# Designing an antibody Fv against a DUF2141 protein

The target is a DUF2141 domain-containing protein from Alphaproteobacteria.

Target sequence: MPPARADTLVVTVRDIRSSEGDIRIALYNSADNFLVDGRTAATQSLSAQEGAVTFVFANLRPGIYAAAAFHDENRSGDFDTNFIGLPREGYGFSNGARALLGPPAFEDASVELVRSSAETDLPMNY

Starting Fv, with the heavy and light chains each numbered sequentially: VH: EVQLVESGGGLVQPGGSLRLSCAASGYTYHLKLAHWVRQAPGKGLEWVGYNDLDNGQANYNEKFKGRFTISSDKSKNTAYLQMNSLRAEDTAVYYCSRIDHKEEKVYWGQGTLVTVSS VL: DIQMTQSPSSLSASVGDRVTITCRASQAVNNWLAWYQQKPGKAPKLLIYSASNLLTGVPSRFSGSGSGTDFTLTISSLQPEDFATYYCQEYYSPSYTFGQGTKVEIK

Predicted structure:
């Protein structure tokens, strides 16, 4: 039988520098989709809190996921530009995957979701 | 150890085209990005663009968009730079560079000279 | 486009000197700044990324600092193999703009 969509991924976005604006997060489920416009598996947004904000993605299929987030401190509202273009604000990737002269690989940011729940950290960089 | 070999440079007339290749060998599993950087004789470095070999996306310095195309063949672990409508000011040594984010290593090819002259 | 301006354009120094090279961006680039070393006839070599992170294998006499618009590369005690041209590069904008370079020559 196909697996139920009952699995949960918890992403703790940490090292948030201010409580201004929103933390916006996108979840990706493959390397081919990673950081590609229009190919997210899920998105969420929560008000920023200095320090950390926790996102819960419920009702996921089992699989491998990676997350990317950015801090929209001035609530400019243009999320696609911030992931694709010229971020003026902090952003980060799950597992602390690093941007070294470009975005990291999906595999470096990935977390496996195989049995009901998984957790990962996403440190912000400014 | 990873080695990068660039090829395809040479003499070409203005308006012509060339395709440069950058073939990677060795343990290439962690190599995702391929950058192209050029240097005109006696001048500084200029970034041309990069290609992500996993998802095929390319990002370009706006200066070259429309004339240059960056692509790759993941099965051959090779990145390509297609240069069209070449001008004298495109004369430069073209370097490729590959990034291993996991090991924090940056590999460079030897460079290939492109000369655009009548 | 972001403009990257290095200072000085060239300098002369002796082995053992402390050398400081600055790089100024026309717009803030957070900490997405890299420093490269290039010797004549050779490919560039990345020294520092994210403004202050030394790449594996780079000697500890190299250090980077700064954020936003003003960045510094420091060589604490210049060695004979450090005579080269140094470039900064922002990788924040789609232009990934290099500075014009700083040539470090033997005095």
């Amino acid at each position: 039988m196909p697996p139920a969509r009952a699995d949960t991924l918890v992403v703790t976005v940490r090292d948030i520098r201010s409580s201004e604006g929103d933390i916006r997060i996108a979840l990706y489920n493959s390397a081919d989709n990673f950081l590609v416009d229009g190919r997210t598996a899920a998105t969420q947004s929560l008000s920023a809190q200095e320090g950390a904000v926790t996102f819960v993605f419920a009702n996921l299929r089992p699989g491998i996921y990676a997350a990317a987030a950015f801090h929209d401190e001035n609530r400019s509202g243009d999320f696609d530009t911030n992931f694709i273009g010229l971020p003026r604000e902090g952003y980060g990737f799950s597992n602390g995957a690093r941007a070294l002269l470009g975005p990291p690989a999906f595999e470096d940011a990935s977390v496996e979701l195989v049995r009901s729940s998984a957790e990962t950290d996403l440190p912000m960089n400014y | 150890e990873v080695q990068l070999v660039e090829s395809g440079g040479g003499l070409v007339q203005p308006g012509g085209s060339l395709r440069l290749s950058c073939a990677a060998s060795g343990y290439t599993y962690h190599l995702k990005l391929a950058h192209w950087v050029r240097q005109a004789p006696g001048k500084g470095l200029e970034w041309v663009g990069y290609n992500d070999l996993d998802n095929g996306q390319a990002n370009y310095n706006e200066k070259f968009k429309g004339r240059f195309t960056i692509s790759s063949d993941k099965s051959k672990n090779t990145a390509y730079l297609q240069m069209n409508s070449l001008r004298a000011e495109d004369t430069a040594v073209y370097y490729c560079s590959r990034i291993d984010h996991k090991e924090e290593k940056v590999y460079w090819g030897q460079g290939t000279l492109v000369t655009v002259s009548s | 486009d972001i403009q990257m301006t290095q200072s000085p354009s060239s300098l002369s120094a002796s082995v053992g000197d402390r050398v400081t090279i600055t790089c100024r961006a026309s717009q803030a680039v957070n900490n997405w700044l890299a420093w490269y070393q290039q010797k004549p006839g050779k490919a560039p070599k990345l020294l520092i990324y994210s403004a202050s992170n030394l790449l594996t294998g780079v000697p500890s006499r190299f250090s980077g600092s700064g954020s936003g618009t003003d960045f510094t590369l420091t060589i604490s005690s210049l060695q004979p193999e450090d005579f080269a041209t140094y470039y900064c590069q922002e990788y924040y904008s789609p232009s990934y703009t290099f500075g014009q370079g700083t040539k470090v020559e033997i005095k």

All structures and binding outcomes here are computed, not measured.

## Heavy-chain loops and their light-chain partners

Problem: What does heavy H101Y do in CDR-H3?

Solution: Heavy H101Y ranks level with the starting design and is not kept. Histidine lies against target Leu100 and hydrogen-bonds to its backbone. Tyrosine does both, adds a bond to the backbone of target Pro103, and covers Pro103, Pro104 and Ala105. The larger ring fits, but its extra contacts bring no predicted gain.

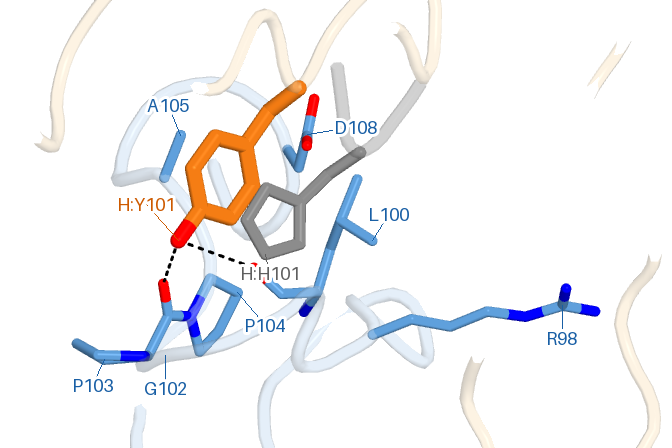
Heavy H101Y near target Leu100, Pro103 and Ala105, with the old side chain gray, the new one orange and target residues blue. Only one of the repeated predictions is pictured each time, with dashes for its possible hydrogen bonds; only those that persist from model to model count as bonds in the text.

Problem: How does heavy L33K + heavy D100N + light S93R fare?

Solution: This mutant is predicted to bind worse. Originally, heavy Leu33 rests on target Gly102, heavy Asp100 grazes target Leu100, and light Ser93 has no consistent partner. The mutant cannot be placed reliably. Each mutation adds net positive charge, but none can be singled out as the cause.

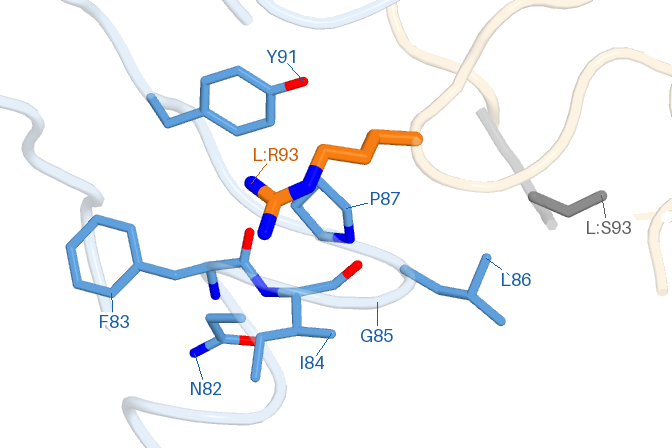
Light S93R, overlaid on the earlier pose, near target Asn82, Gly85 and Leu86.

Problem: What follows from heavy K32A + heavy H101N + light W32R?

Solution: The combination ranks lower and binds in a different modelled orientation. Heavy Ala32 loses lysine's contact with target Ala105 and salt bridge to Glu107, while heavy Asn101 loses the backbone bond to target Leu100. Light Arg32 leaves tryptophan's partner, target Tyr91, and bonds to the backbone of target Arg98, Leu100 and Pro103. The individual effects cannot be separated.

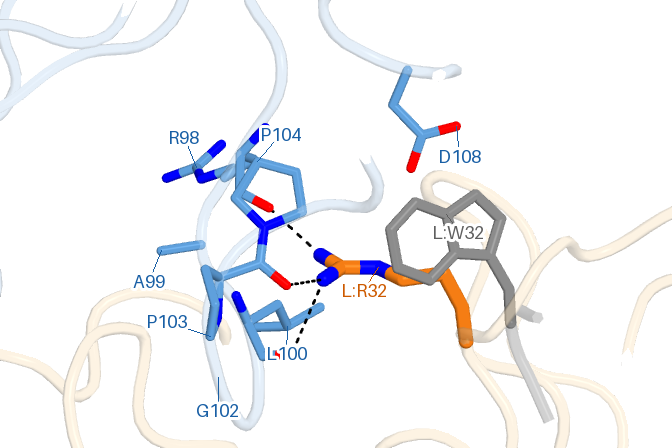
Light W32R near target Arg98, Leu100 and Pro103, with the old binder overlaid on the new pose.

## Aromatic side chains across the interface

Problem: Does the framework mutation light Y49H matter?

Solution: Light Y49H leaves predicted binding about the same and is not adopted. Histidine keeps tyrosine's contact with target Leu100 but drops its hydrogen bond to Arg98. That bond may be dispensable, or offset by new contacts such as heavy His101 with target Pro103.

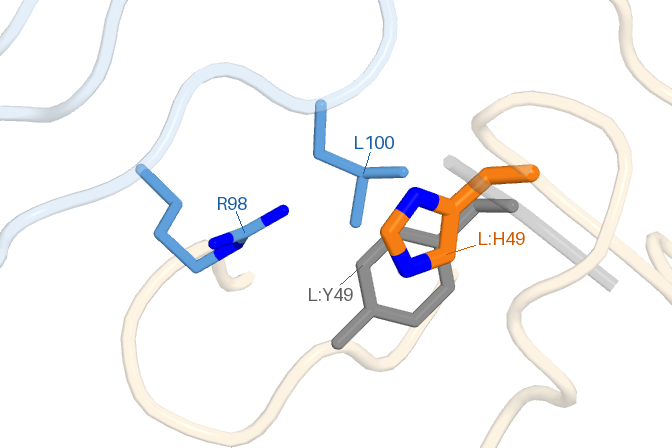
Light Y49H beside target Arg98 and Leu100.

Problem: What happens when light Y92V shrinks a CDR-L3 side chain?

Solution: Light Y92V scores alongside the starting design, which stays in place. Valine still touches target Arg88 but, lacking a hydroxyl, loses the bonds to the backbone of Pro87 and Arg88. Elsewhere, heavy His30 gains target Asp108 and heavy His35 releases target Leu101, so gains and losses may balance.

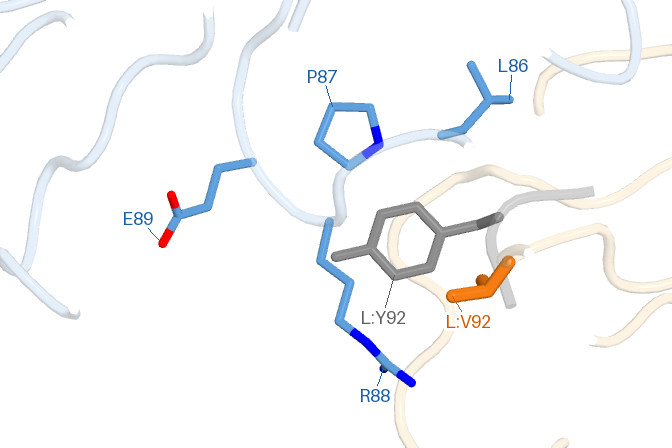
Light Y92V beside target Pro87 and Arg88.

Problem: What is the effect of heavy K32N + heavy Y50K + light A34L?

Solution: This mutant is a far poorer predicted binder, with no dependable bound model. It replaces the heavy lysine that meets target Ala105 and Glu107, puts a charge where heavy Tyr50 lies on target Pro103, and adds bulk beside target Leu101. Any of these could contribute.

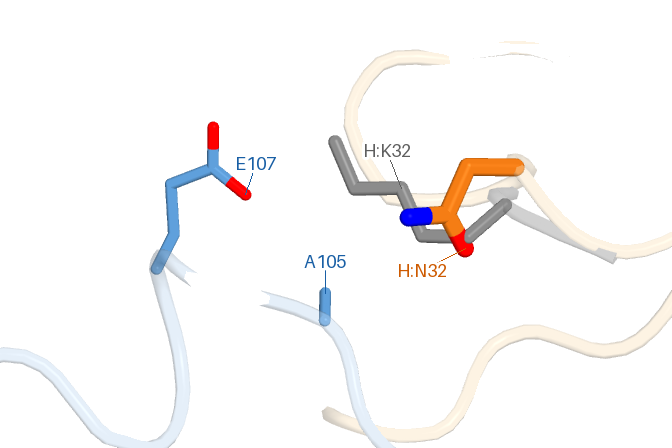
Heavy K32N, overlaid on the earlier pose, near target Ala105 and Glu107.

Problem: How does light W32M, exchanging a ring for a flexible chain, compare?

Solution: Light W32M ranks about the same and is not retained. Methionine preserves the contact with target Tyr91 and also reaches Leu86, suggesting that this hydrophobic patch does not require an aromatic partner.

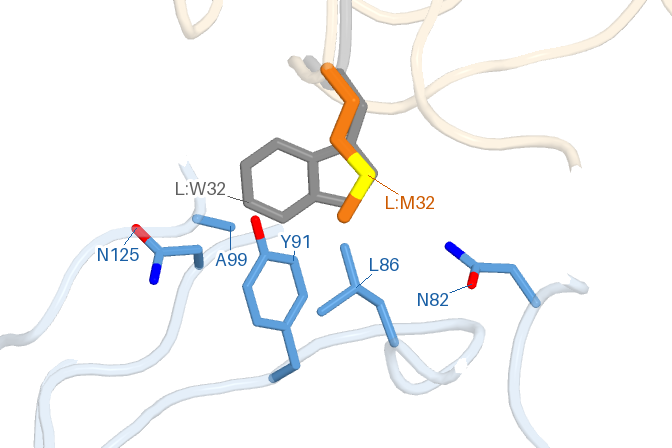
Light W32M beside target Leu86 and Tyr91.

Problem: What does heavy H101F do?

Solution: Heavy H101F is predicted to destabilize the complex, and its placement is uncertain. Histidine and tyrosine both hydrogen-bond to the backbone of target Leu100, which phenylalanine's side chain cannot do. This stretch of target backbone therefore seems to favor a ring bearing a polar group.

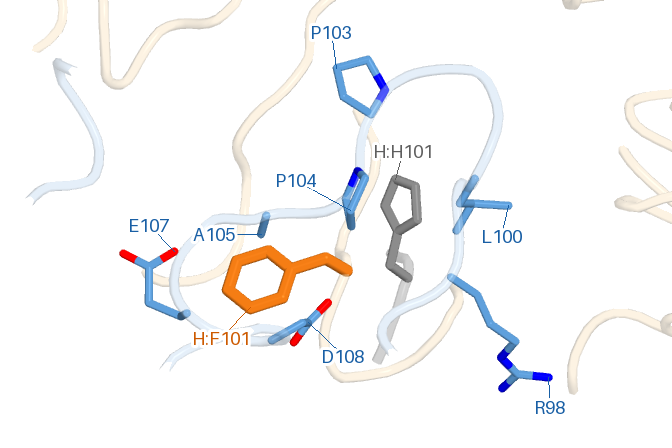
Heavy H101F near target Leu100, Pro103 and Pro104.

## The CDR3 loops

Problem: What comes of light P94G in CDR-L3?

Solution: Light P94G is predicted to bind better and becomes the best design so far. Proline makes no lasting target contact, and glycine only brushes target Ile84. Farther away, heavy His30 gains a bond to target Asp108 and heavy Lys32 reaches target Pro103, while heavy Leu33 and His35 lose their hold on target Gly102 and Leu101. A more flexible loop may let the Fv settle differently, though the local contacts do not explain the gain.

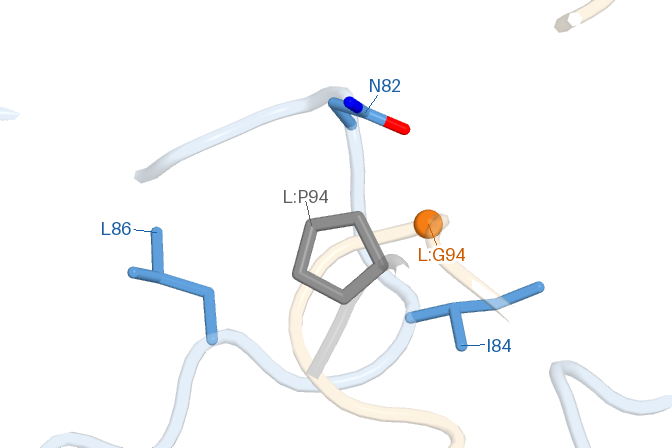
Light P94G near target Asn82, Ile84 and Leu86.

Problem: With light Gly94 carried forward, how does heavy I99Y + light Y91L + light Y96K fare?

Solution: The mutant scores far below the best design so far, and its pose shifts. Heavy Tyr99 keeps target Leu100 but loses isoleucine's contact with Leu101. Light Leu91 still touches target Leu101, yet the bonds from light Tyr91 and Tyr96 to the backbone of the two leucines vanish. Together, the mutations probably loosen a site that accommodates both greasy side chains and polar backbone.

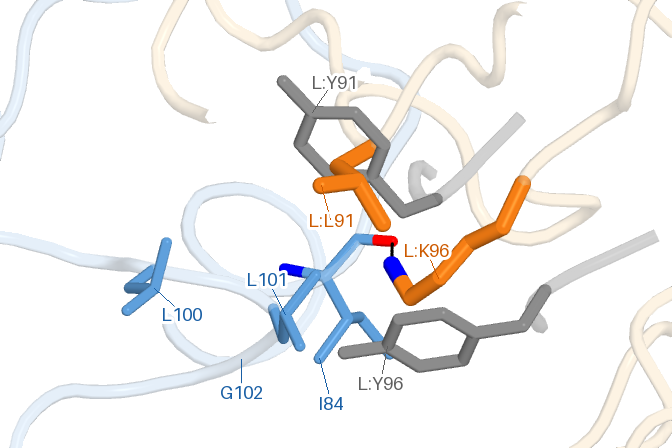
Light Y91L + light Y96K near target Ile84, Leu100 and Leu101.

## Heavy CDR1

Problem: What happens when heavy K32G removes a side chain?

Solution: Heavy K32G is predicted to bind much worse. In the best design so far, the lysine lies along target Pro103, Pro104 and Ala105; with glycine, no trustworthy pose emerges. Lysine's long hydrocarbon stem probably matters against these nonpolar residues, although glycine may also unsettle the loop.

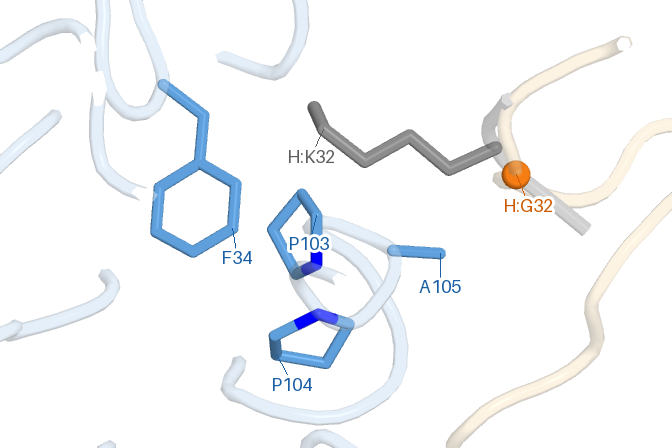
Heavy K32G, overlaid on the earlier pose, near target Phe34, Pro103, Pro104 and Ala105.

Problem: What about the neighboring mutation, heavy L31F?

Solution: Heavy L31F ranks higher and is carried forward. Both leucine and phenylalanine merely skim target Ala105, so the benefit appears indirect. Heavy Asp54 now meets target Phe106, heavy Lys102 forms a salt bridge with target Asp108, and light Asn30 reaches target Arg88. Some contacts disappear, including the bond from heavy His30 to target Asp108.

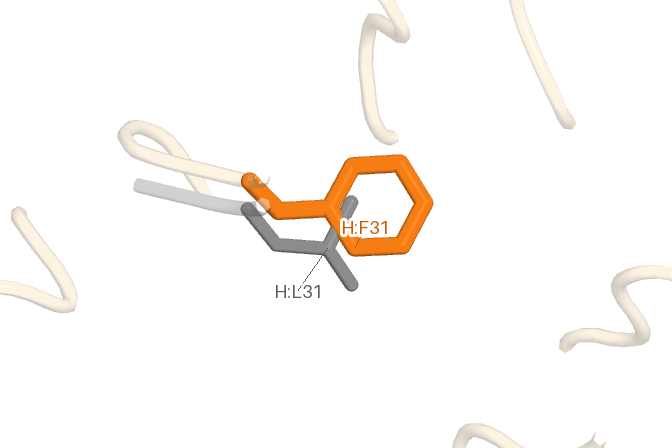
Heavy L31F, with no target residue near enough to be drawn.

Problem: How does the larger side chain of heavy L33W perform?

Solution: Heavy L33W is a poorer predicted binder. Leucine hardly reaches target Pro103, whereas tryptophan presses against it and bonds to its backbone. Other contacts form too, but heavy Asp54 loses target Phe106. The bulk may disturb its neighbors, though the contacts give no clear explanation.

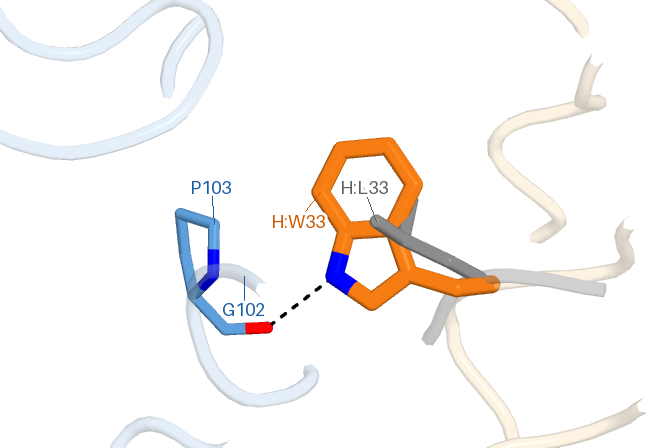
Heavy L33W beside target Gly102 and Pro103.

## Light CDR1 and its partners

Problem: What does light W32R do on its own?

Solution: Light W32R ranks far lower than the best design so far. Tryptophan here nestles against target Leu86, Tyr91 and Tyr126, and the arginine mutant has no reliable placement. In this setting, a charged side chain may be a poor substitute for that hydrophobic contact.

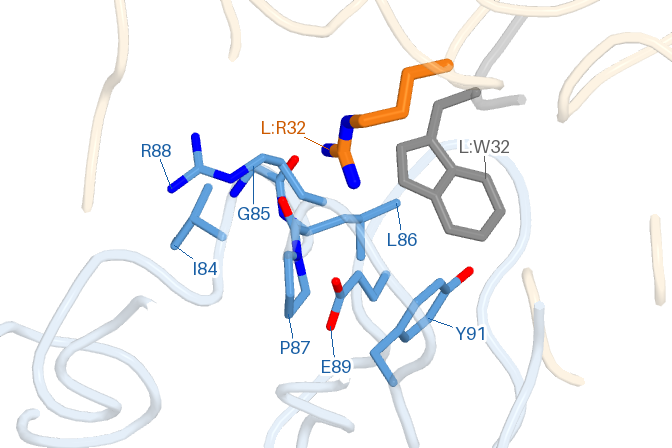
Light W32R, overlaid on the earlier pose, near target Leu86, Pro87 and Tyr91.

Problem: What does heavy E104Q + light W32R + light S93G do?

Solution: This combination is predicted to stabilize the complex, and all three mutations are kept. Where heavy Glu104 only grazes target Leu100, glutamine lies against Leu100 and Arg98 and hydrogen-bonds to the latter. Light Arg32 retains target Leu86 and Tyr91 and bonds to the backbone of Pro87. Light Gly93 trades serine's contact with target Gly85 for a bond from its own backbone to target Asn82. The salt bridge from heavy Lys102 to target Asp108 is lost.

Since light W32R alone ranks far lower, its effect evidently depends on one or both companions. Glycine might give the arginine room, but no mutant isolates that idea.

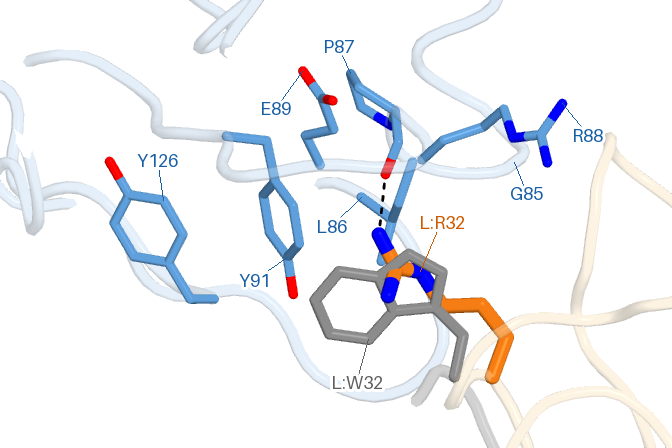
Light W32R beside target Leu86, Pro87 and Tyr91.

## Heavy CDR2

Problem: How does heavy D52F affect this design?

Solution: Heavy D52F scores below the best design so far. Aspartate scarcely meets target Ile84, while phenylalanine rests on Ile84 and Phe34. However, heavy Lys32 loses target Pro103 and Pro104, and heavy Asp54 leaves target Phe106 and sits near the like-charged Glu107. The new hydrophobic contact seems to cost more useful ones.

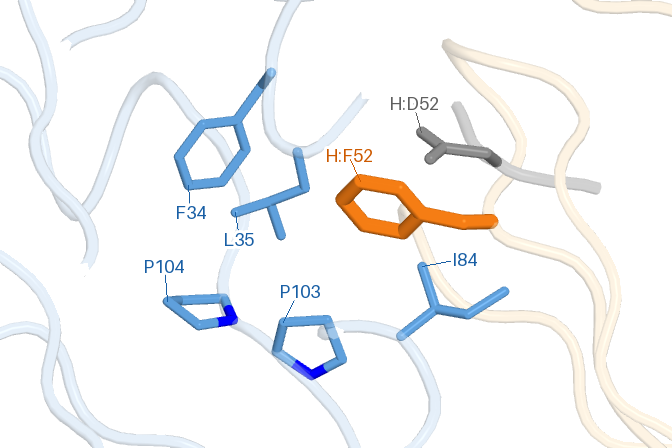
Heavy D52F near target Phe34, Ile84 and Pro103.

Problem: What results from heavy D52F + heavy D54H + heavy Q57Y?

Solution: The triple mutant is predicted to bind far worse. Heavy Phe52 now sits on target Pro103. Heavy His54 bonds to the backbone of target Ala31 but gives up aspartate's contact and backbone bond with Phe106. Heavy Tyr57 meets target Asn82 and Ile84, whereas glutamine only brushes Val36 and Arg39. Heavy Lys32 again loses both target prolines, suggesting a cost shared by the two Phe52 mutants.

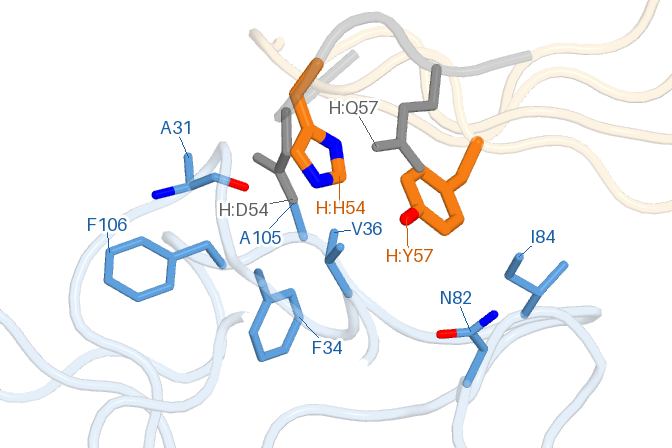
Heavy D54H + heavy Q57Y near target Ala31, Asn82, Ile84 and Phe106.

## The whole interface

The best design overall carries heavy L31F + heavy E104Q + light W32R + light S93G + light P94G. It ranks far higher than the start, and its interface is predicted with confidence.

Final sequence: VH: EVQLVESGGGLVQPGGSLRLSCAASGYTYHFKLAHWVRQAPGKGLEWVGYNDLDNGQANYNEKFKGRFTISSDKSKNTAYLQMNSLRAEDTAVYYCSRIDHKEQKVYWGQGTLVTVSS VL: DIQMTQSPSSLSASVGDRVTITCRASQAVNNRLAWYQQKPGKAPKLLIYSASNLLTGVPSRFSGSGSGTDFTLTISSLQPEDFATYYCQEYYGGSYTFGQGTKVEIK

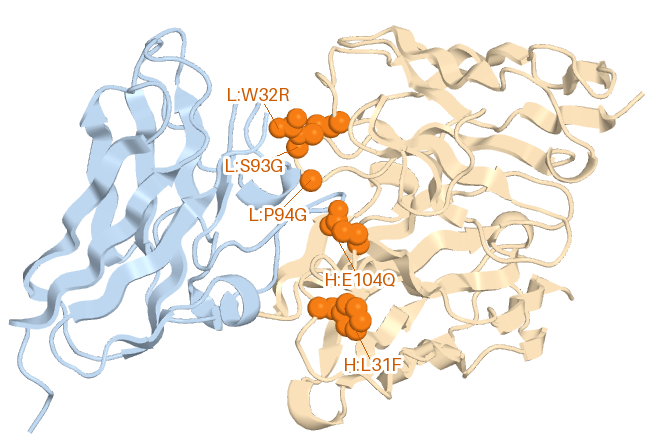
The final complex, with the target pale blue, the binder pale orange and side chains that differ from the start as orange spheres.

The predictions favor a binder that grips the target loop from Arg98 to Ala105. Heavy Ile99 and light Leu46, Tyr49 and Tyr91 supply hydrophobic surfaces around target Leu100 and Leu101, while light Tyr96 bonds to the loop's backbone. Heavy position 101 suits a ring that can hydrogen-bond, either histidine or tyrosine. Heavy position 32 suits a long lysine lying across target Pro103 and Pro104.

At the edges, the models favor heavy Phe31, heavy Asp54 against target Phe106, and glycine at light position 94. Light position 32 accepts tryptophan or methionine against target Leu86 and Tyr91; arginine is favored there only alongside heavy Gln104 and light Gly93.

The predictions argue against shortening heavy Lys32, putting phenylalanine at heavy 101, placing bulky rings at heavy 33 or 52, or replacing heavy Ile99 and light Tyr91 and Tyr96 together. Extra contacts at a mutated residue do not by themselves signal better predicted binding, so each mutation is best judged across the whole interface.